# Editing an antibody against a bacterial aminomethyltransferase C-terminal domain-containing protein

Target sequence: MQGVQMAGKRLPLPGTKVYVEGREVGEVSSGVFSPMLDCGIAFAFVDSSIPLGTPCTLELRGRHEPATIVSKRFLKKAKS

Starting antibody Fv, with each chain numbered sequentially: VH: EVQLQESGPSLVKPSQTLSLTCSVTGVSISNYISNWIRKFPGNKFEYMGYIFSSGNAYYNPSLKSRISFTRDTSKNQFYLKLNSVTTEDTATYYCAIESAYIWGAGTTVTVSS VL: DVVMTQSPVSLPVSLGDQASISCRSSQSLEYYNGVNYLHWFLQKPGQSPKLLIYKGSNRASGVPDRFSGSGSGTDFTFKISRVEAEDLGVYFCFQYMAEPFTFGGGTKLEIK

All structures and binding changes here are computed predictions, not measurements.

## Heavy-chain A57K/Y101D

Is predicted binding impaired by heavy-chain A57K/Y101D?

Result: Yes, impaired. Neither the starting design nor this variant, with new charges in CDR-H2 and CDR-H3, docks reliably, so contacts cannot explain why. The starting design remains the current lead.

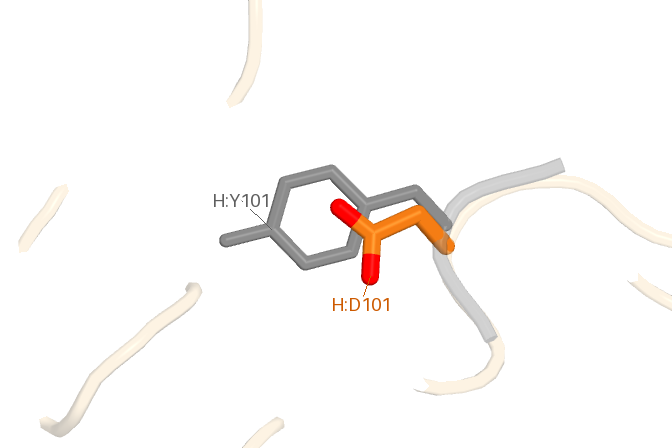
Heavy-chain Y101D, with no target residue near enough to draw; close-ups show old side chains gray, new ones orange and target residues blue. In every panel, a dashed line is a polar contact in that particular model; the text counts only contacts that most of the models share.

## Heavy-chain N31Y, light-chain Y31D

If the binder carried both edits, would its predicted binding get stronger?

Result: No, it would weaken instead. With CDR-H1 and CDR-L1 altered, placement remains uncertain and offers no explanation. Neither edit is kept.

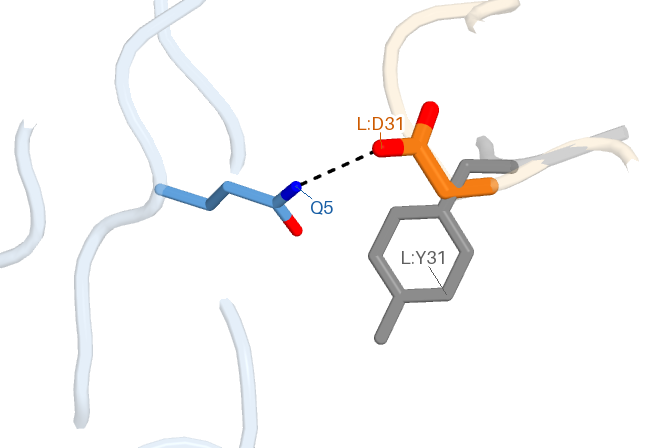
Light-chain Y31D near target Q5.

## Light-chain Y31H

Might the Y31H variant be expected to bind more poorly?

Result: No; it should bind better. A defined interface emerges, in which this CDR-L1 histidine hydrogen-bonds to the backbone of target A67. The compact polar ring may help anchor the loop. This becomes the current lead.

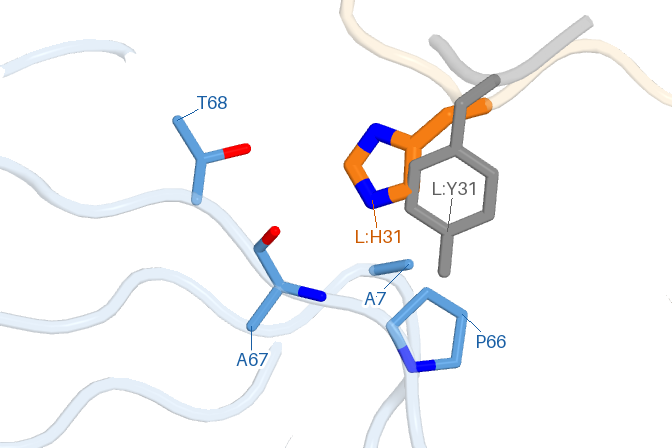
Light-chain Y31H beside target A7, P66, A67 and T68.

## Heavy-chain S53T, light-chain H31D/Y37T/E99R

True or false: these edits make a weaker predicted binder.

Result: True, much weaker, with no reliable docking. In the current lead, heavy-chain S53 hydrogen-bonds to target Y19 and E24, light-chain Y37 touches target P55, and light-chain E99 forms a salt bridge with target R63. Arginine could repel R63, and the useful histidine also goes, but blame cannot be apportioned. All are discarded.

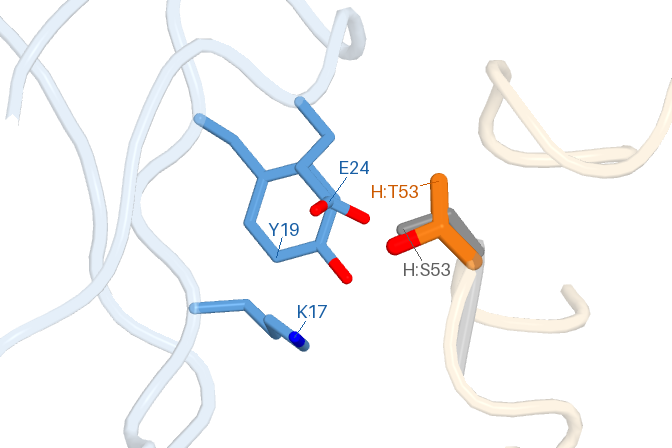
Heavy-chain S53T near target K17, Y19 and E24.

## Light-chain Y32F

Is Y32F tolerated without loss of predicted affinity?

Result: Yes, with affinity about unchanged. Removing the hydroxyl costs hydrogen bonds to target Q5 and T68, but the ring still rests against M6 and A7 and adds contact with A67 and T68. Packing seems to offset the lost bonds. The current lead keeps tyrosine.

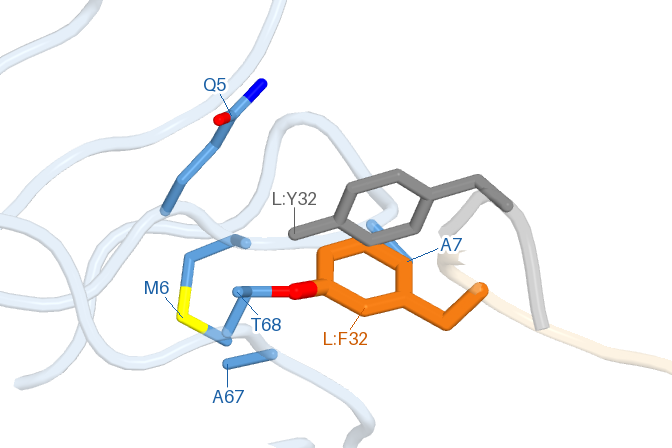
Light-chain Y32F among target Q5, M6, A7, A67 and T68.

## Heavy-chain S53A/Y58F

Is predicted binding impaired by S53A/Y58F?

Result: Yes, severely, and docking becomes uncertain. Both CDR-H2 edits remove a hydroxyl. S53 bonds to target Y19 and E24, whereas Y58 only grazes G62 and R63, so the serine is the likelier loss, though it is not tested alone. Both are dropped.

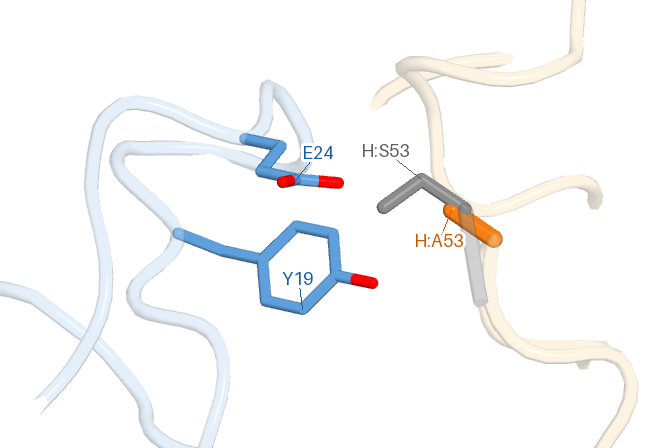
Heavy-chain S53A beside target Y19 and E24.

## Heavy-chain S99Y, light-chain Y37R

Would the binder's modelled binding get stronger with this pair?

Result: No, it would weaken sharply, leaving no dependable interface. Heavy-chain S99 in CDR-H3 hydrogen-bonds to the backbone of target E21 and G22, where tyrosine may be too bulky. Light-chain Y37R also puts a charge against nonpolar target P55. Neither is kept.

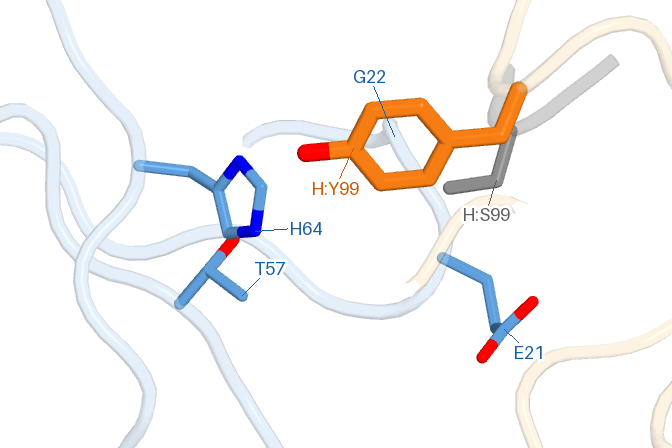
Heavy-chain S99Y near target E21, G22, T57 and H64.

## Heavy-chain F52K, light-chain Y32F

Might this variant be expected to bind more poorly?

Result: Yes, far poorer binding is expected, with unresolved placement. Y32F alone is neutral, which points to F52K. Heavy-chain F52 lies against target Y19, E59 and G62 to H64, and a long, positive lysine may fit badly so near R63. The current lead stands.

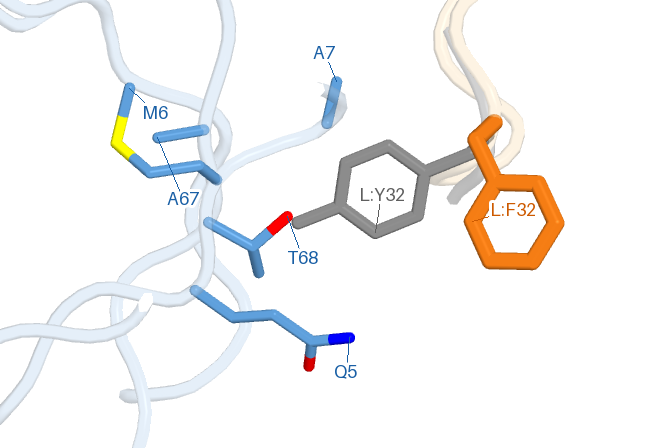
Light-chain Y32F near target M6, A7, A67 and T68.

## Heavy-chain I33T/Y58W/S99A, light-chain E99P

True or false: this combination weakens predicted binding.

Result: True, greatly, and no trustworthy complex forms. Heavy-chain I33 contacts target Y19, G22 and H64, and threonine offers less nonpolar surface. Heavy-chain S99 loses its hydroxyl, Y58 grows bulkier, and light-chain proline cannot pair with target R63. Any could contribute, and all are dropped.

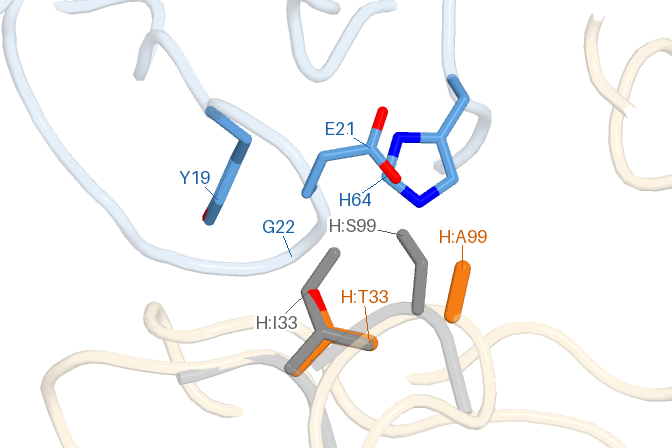
Heavy-chain I33T/S99A near target Y19, E21, G22 and H64.

## Heavy-chain N31K, light-chain Y32F

Is this pair tolerated without loss of predicted affinity?

Result: Yes, and affinity even improves. Heavy-chain K31 keeps the backbone hydrogen bond to target E24 and adds packing and a salt bridge with it. Light-chain F32 again trades hydrogen bonds for packing. Since Y32F alone is neutral, the new charge pair probably supplies the gain. Both edits enter the current lead.

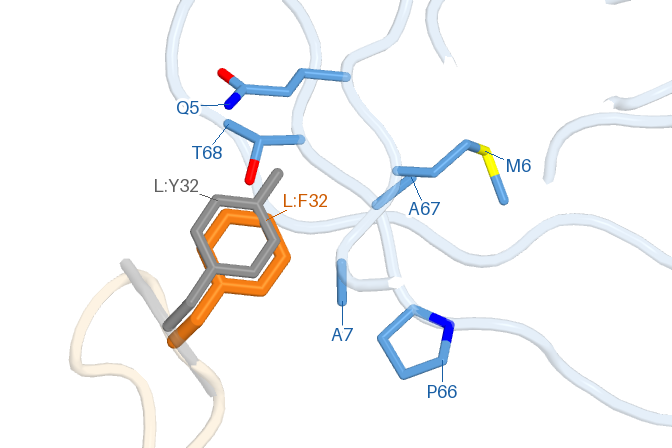
Light-chain Y32F beside target M6, A7, A67 and T68.

## Heavy-chain Y32K

Is predicted binding impaired by Y32K?

Result: Yes, heavily, and the binder no longer docks convincingly. This CDR-H1 tyrosine lies against target R23. Aromatic rings pair well with arginine, whereas lysine brings a like charge, so lost packing and repulsion are both plausible. Tyrosine stays.

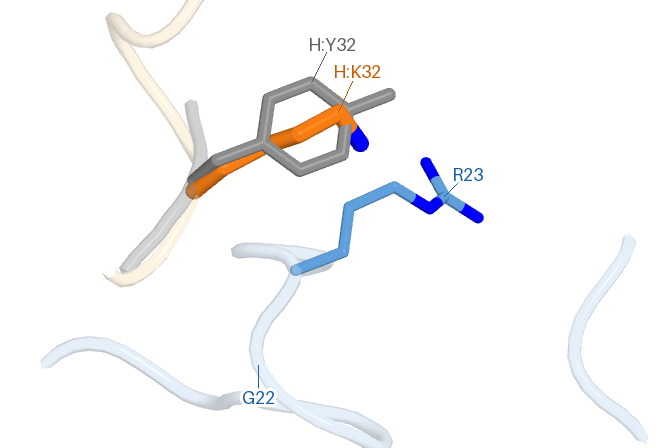
Heavy-chain Y32K beside target G22 and R23.

## Heavy-chain Y50H/S54Y/E98V, light-chain E99V

With these edits, would predicted binding get stronger?

Result: No, it would weaken greatly, with placement in doubt. Heavy-chain Y50 contacts target H64, S54 hydrogen-bonds to target E59, and E98 only brushes the target. Tyrosine may crowd position 54, while light-chain valine cannot keep the salt bridge to target R63. No cause is isolated and nothing is kept.

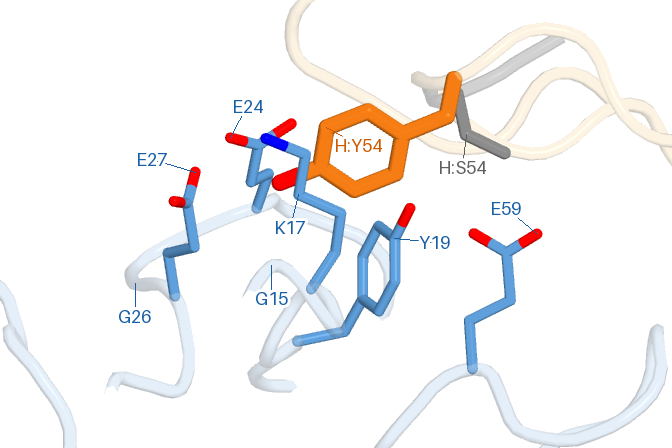
Heavy-chain S54Y near target K17, Y19, E24 and E59.

## Heavy-chain K31S/Y32G/S53N, light-chain F32Y

Might this variant be expected to bind more poorly?

Result: Yes, much more poorly, without a settled interface. The heavy-chain edits remove the charge facing target E24 and the ring against R23, and enlarge the serine beside Y19. They are likelier culprits than the light-chain reversal of a neutral edit. The current lead is unchanged.

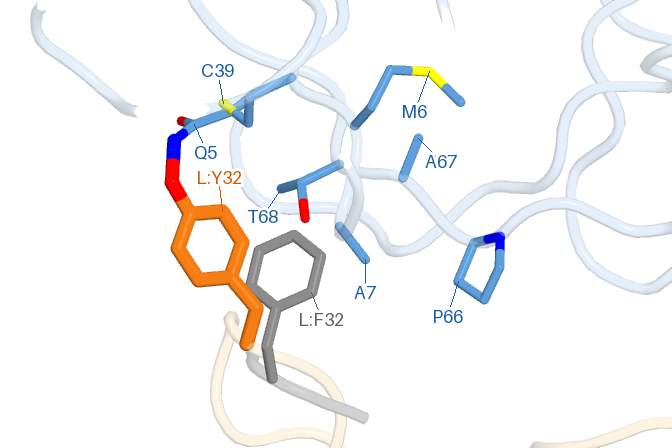
Light-chain F32Y near target M6, A7, A67 and T68.

## Heavy-chain Y101H, light-chain E99D

True or false: these edits make a weaker predicted binder.

Result: False, it becomes stronger. Heavy-chain H101 still touches target E21 but lacks the tyrosine's hydrogen bond, and heavy-chain S99 loses its bonds to E21. The shorter light-chain D99 gives up the salt bridge to target R63. Light-chain F101 gains contact with target H64, but the contacts do not readily explain the improvement. Both edits join the current lead.

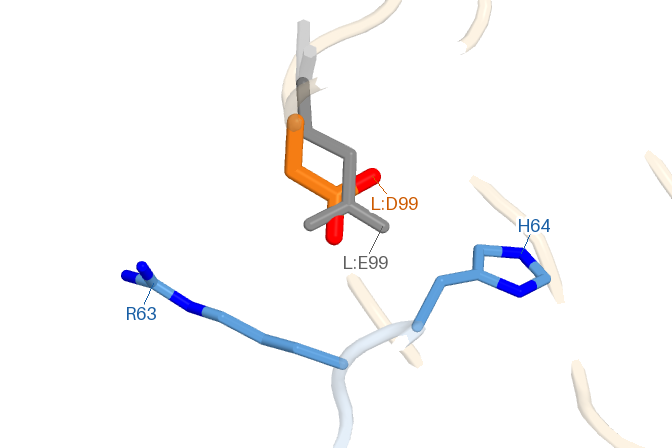
Light-chain E99D beside target R63 and H64.

## Heavy-chain I33S

Is I33S tolerated without loss of predicted affinity?

Result: No, much affinity is lost. Serine keeps the backbone hydrogen bond to target G22 but no longer reaches Y19. The salt bridge from heavy-chain K31 to target E24 also disappears. Nonpolar bulk here probably helps seat CDR-H1, and isoleucine stays.

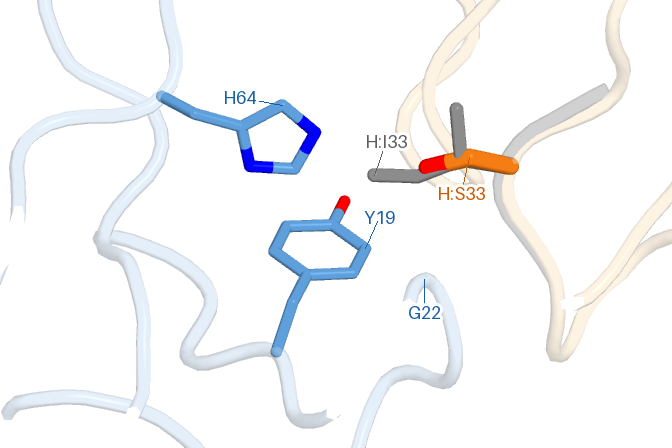
Heavy-chain I33S beside target Y19, G22 and H64.

## Light-chain F32W/N33L

Is predicted binding impaired by F32W/N33L?

Result: Yes, impaired. Tryptophan loses contact with target A67, and leucine cannot make the asparagine's hydrogen bond to the backbone of target G53. Light-chain H31 and Y37 also lose their contacts with target A67 and P55, suggesting that CDR-L1 is displaced. Both edits are dropped.

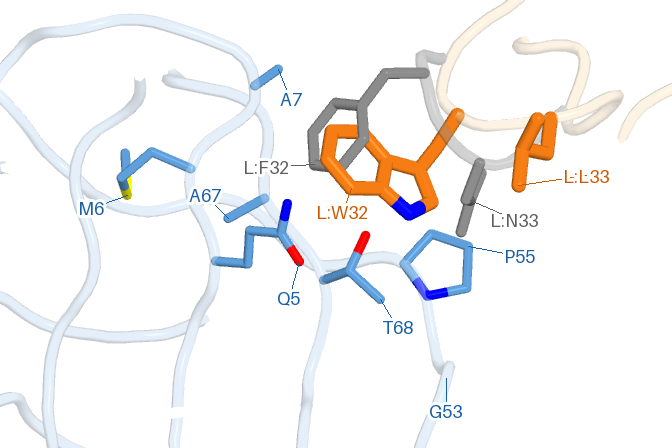
Light-chain F32W/N33L near target M6, A7, G53, P55, A67 and T68.

## Heavy-chain S30I/I33H/S53V, light-chain F32Y

If the binder carried these edits, would modelled binding get stronger?

Result: No, it would weaken drastically, and docking is unreliable. Heavy-chain S30 only skims target E24, but valine at 53 cannot make the serine's side-chain hydrogen bonds, and histidine at 33 may fit poorly against target Y19 and G22. The effects are inseparable, and none is kept.

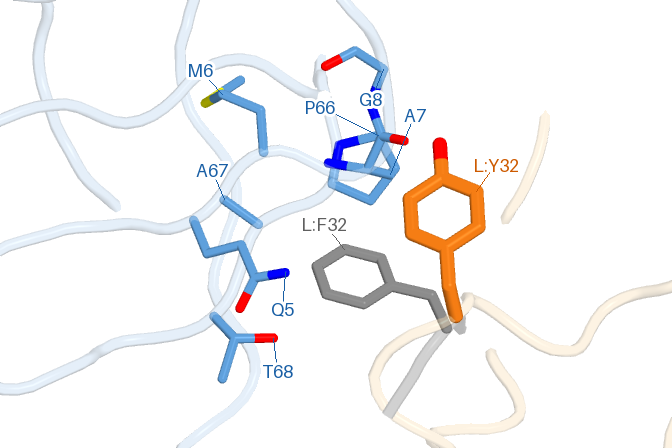
Light-chain F32Y near target M6, A7, A67 and T68.

## Heavy-chain I33V/F52N/N56G, light-chain A98S

Might this variant be expected to bind more poorly?

Result: No; it should bind better. Heavy-chain V33 preserves the contacts with target Y19 and G22. N52 exchanges aromatic packing for hydrogen bonds to target E59, H64 and the G62 backbone, perhaps compensating for the E59 bond lost with N56G. Heavy-chain S99 and H101 gain bonds to target E21, although light-chain K55 loses its salt bridge there. Light-chain position 98 makes no lasting contact before or after. The edits share the credit, and all are kept.

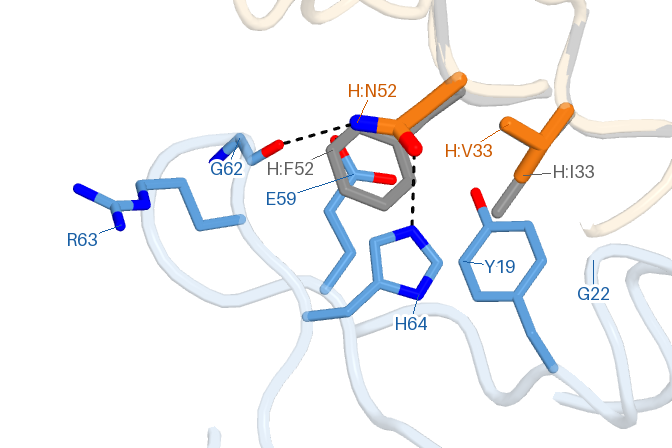
Heavy-chain F52N and I33V among target Y19, G22, E59, G62, R63 and H64.

## The final design

This last variant is the overall best, with a well-defined modelled interface and far better predicted binding than the start. It carries heavy-chain N31K/I33V/F52N/N56G/Y101H and light-chain Y31H/Y32F/A98S/E99D.

Final sequence: VH: EVQLQESGPSLVKPSQTLSLTCSVTGVSISKYVSNWIRKFPGNKFEYMGYINSSGGAYYNPSLKSRISFTRDTSKNQFYLKLNSVTTEDTATYYCAIESAHIWGAGTTVTVSS VL: DVVMTQSPVSLPVSLGDQASISCRSSQSLEHFNGVNYLHWFLQKPGQSPKLLIYKGSNRASGVPDRFSGSGSGTDFTFKISRVEAEDLGVYFCFQYMSDPFTFGGGTKLEIK

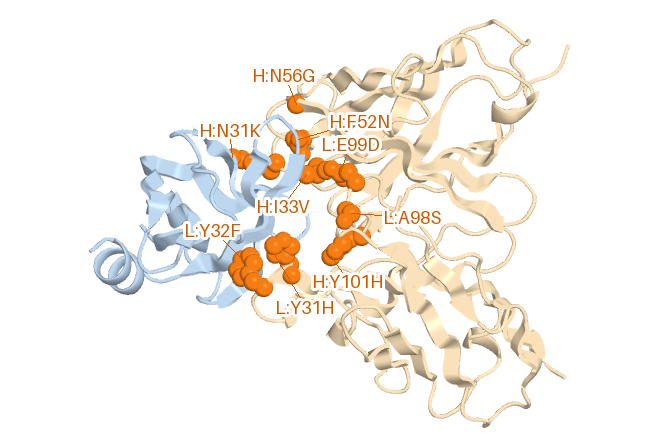
The final complex, with the target pale blue, the binder pale orange and side chains that differ from the start as orange spheres.

## What this target wants

Along target Y19 to E24, the predictions favor heavy-chain lysine at 31 facing E24, an aromatic ring at 32 against R23, and a branched nonpolar residue at 33 against Y19. Small hydrogen-bonding serines appear to suit heavy-chain 53 and 99, while heavy-chain H101 and light-chain Y96 bond to target E21.

Around target E59 to H64, they favor compact polar residues at heavy-chain 52 and 54, flanked by tyrosines at 50 and 58. An acid suits light-chain 99, where aspartate forms a salt bridge with target R63 in the final design.

Near target M6, A7 and P66 to T68, they favor light-chain histidine at 31, phenylalanine or tyrosine at 32, and asparagine at 33.

They argue against lysine at heavy-chain 32 or 52 and serine at heavy-chain 33. Replacing heavy-chain serines 53, 54 or 99, removing the light-chain 99 acid, and enlarging light-chain 32 also look unfavorable, though that evidence comes only from combined edits.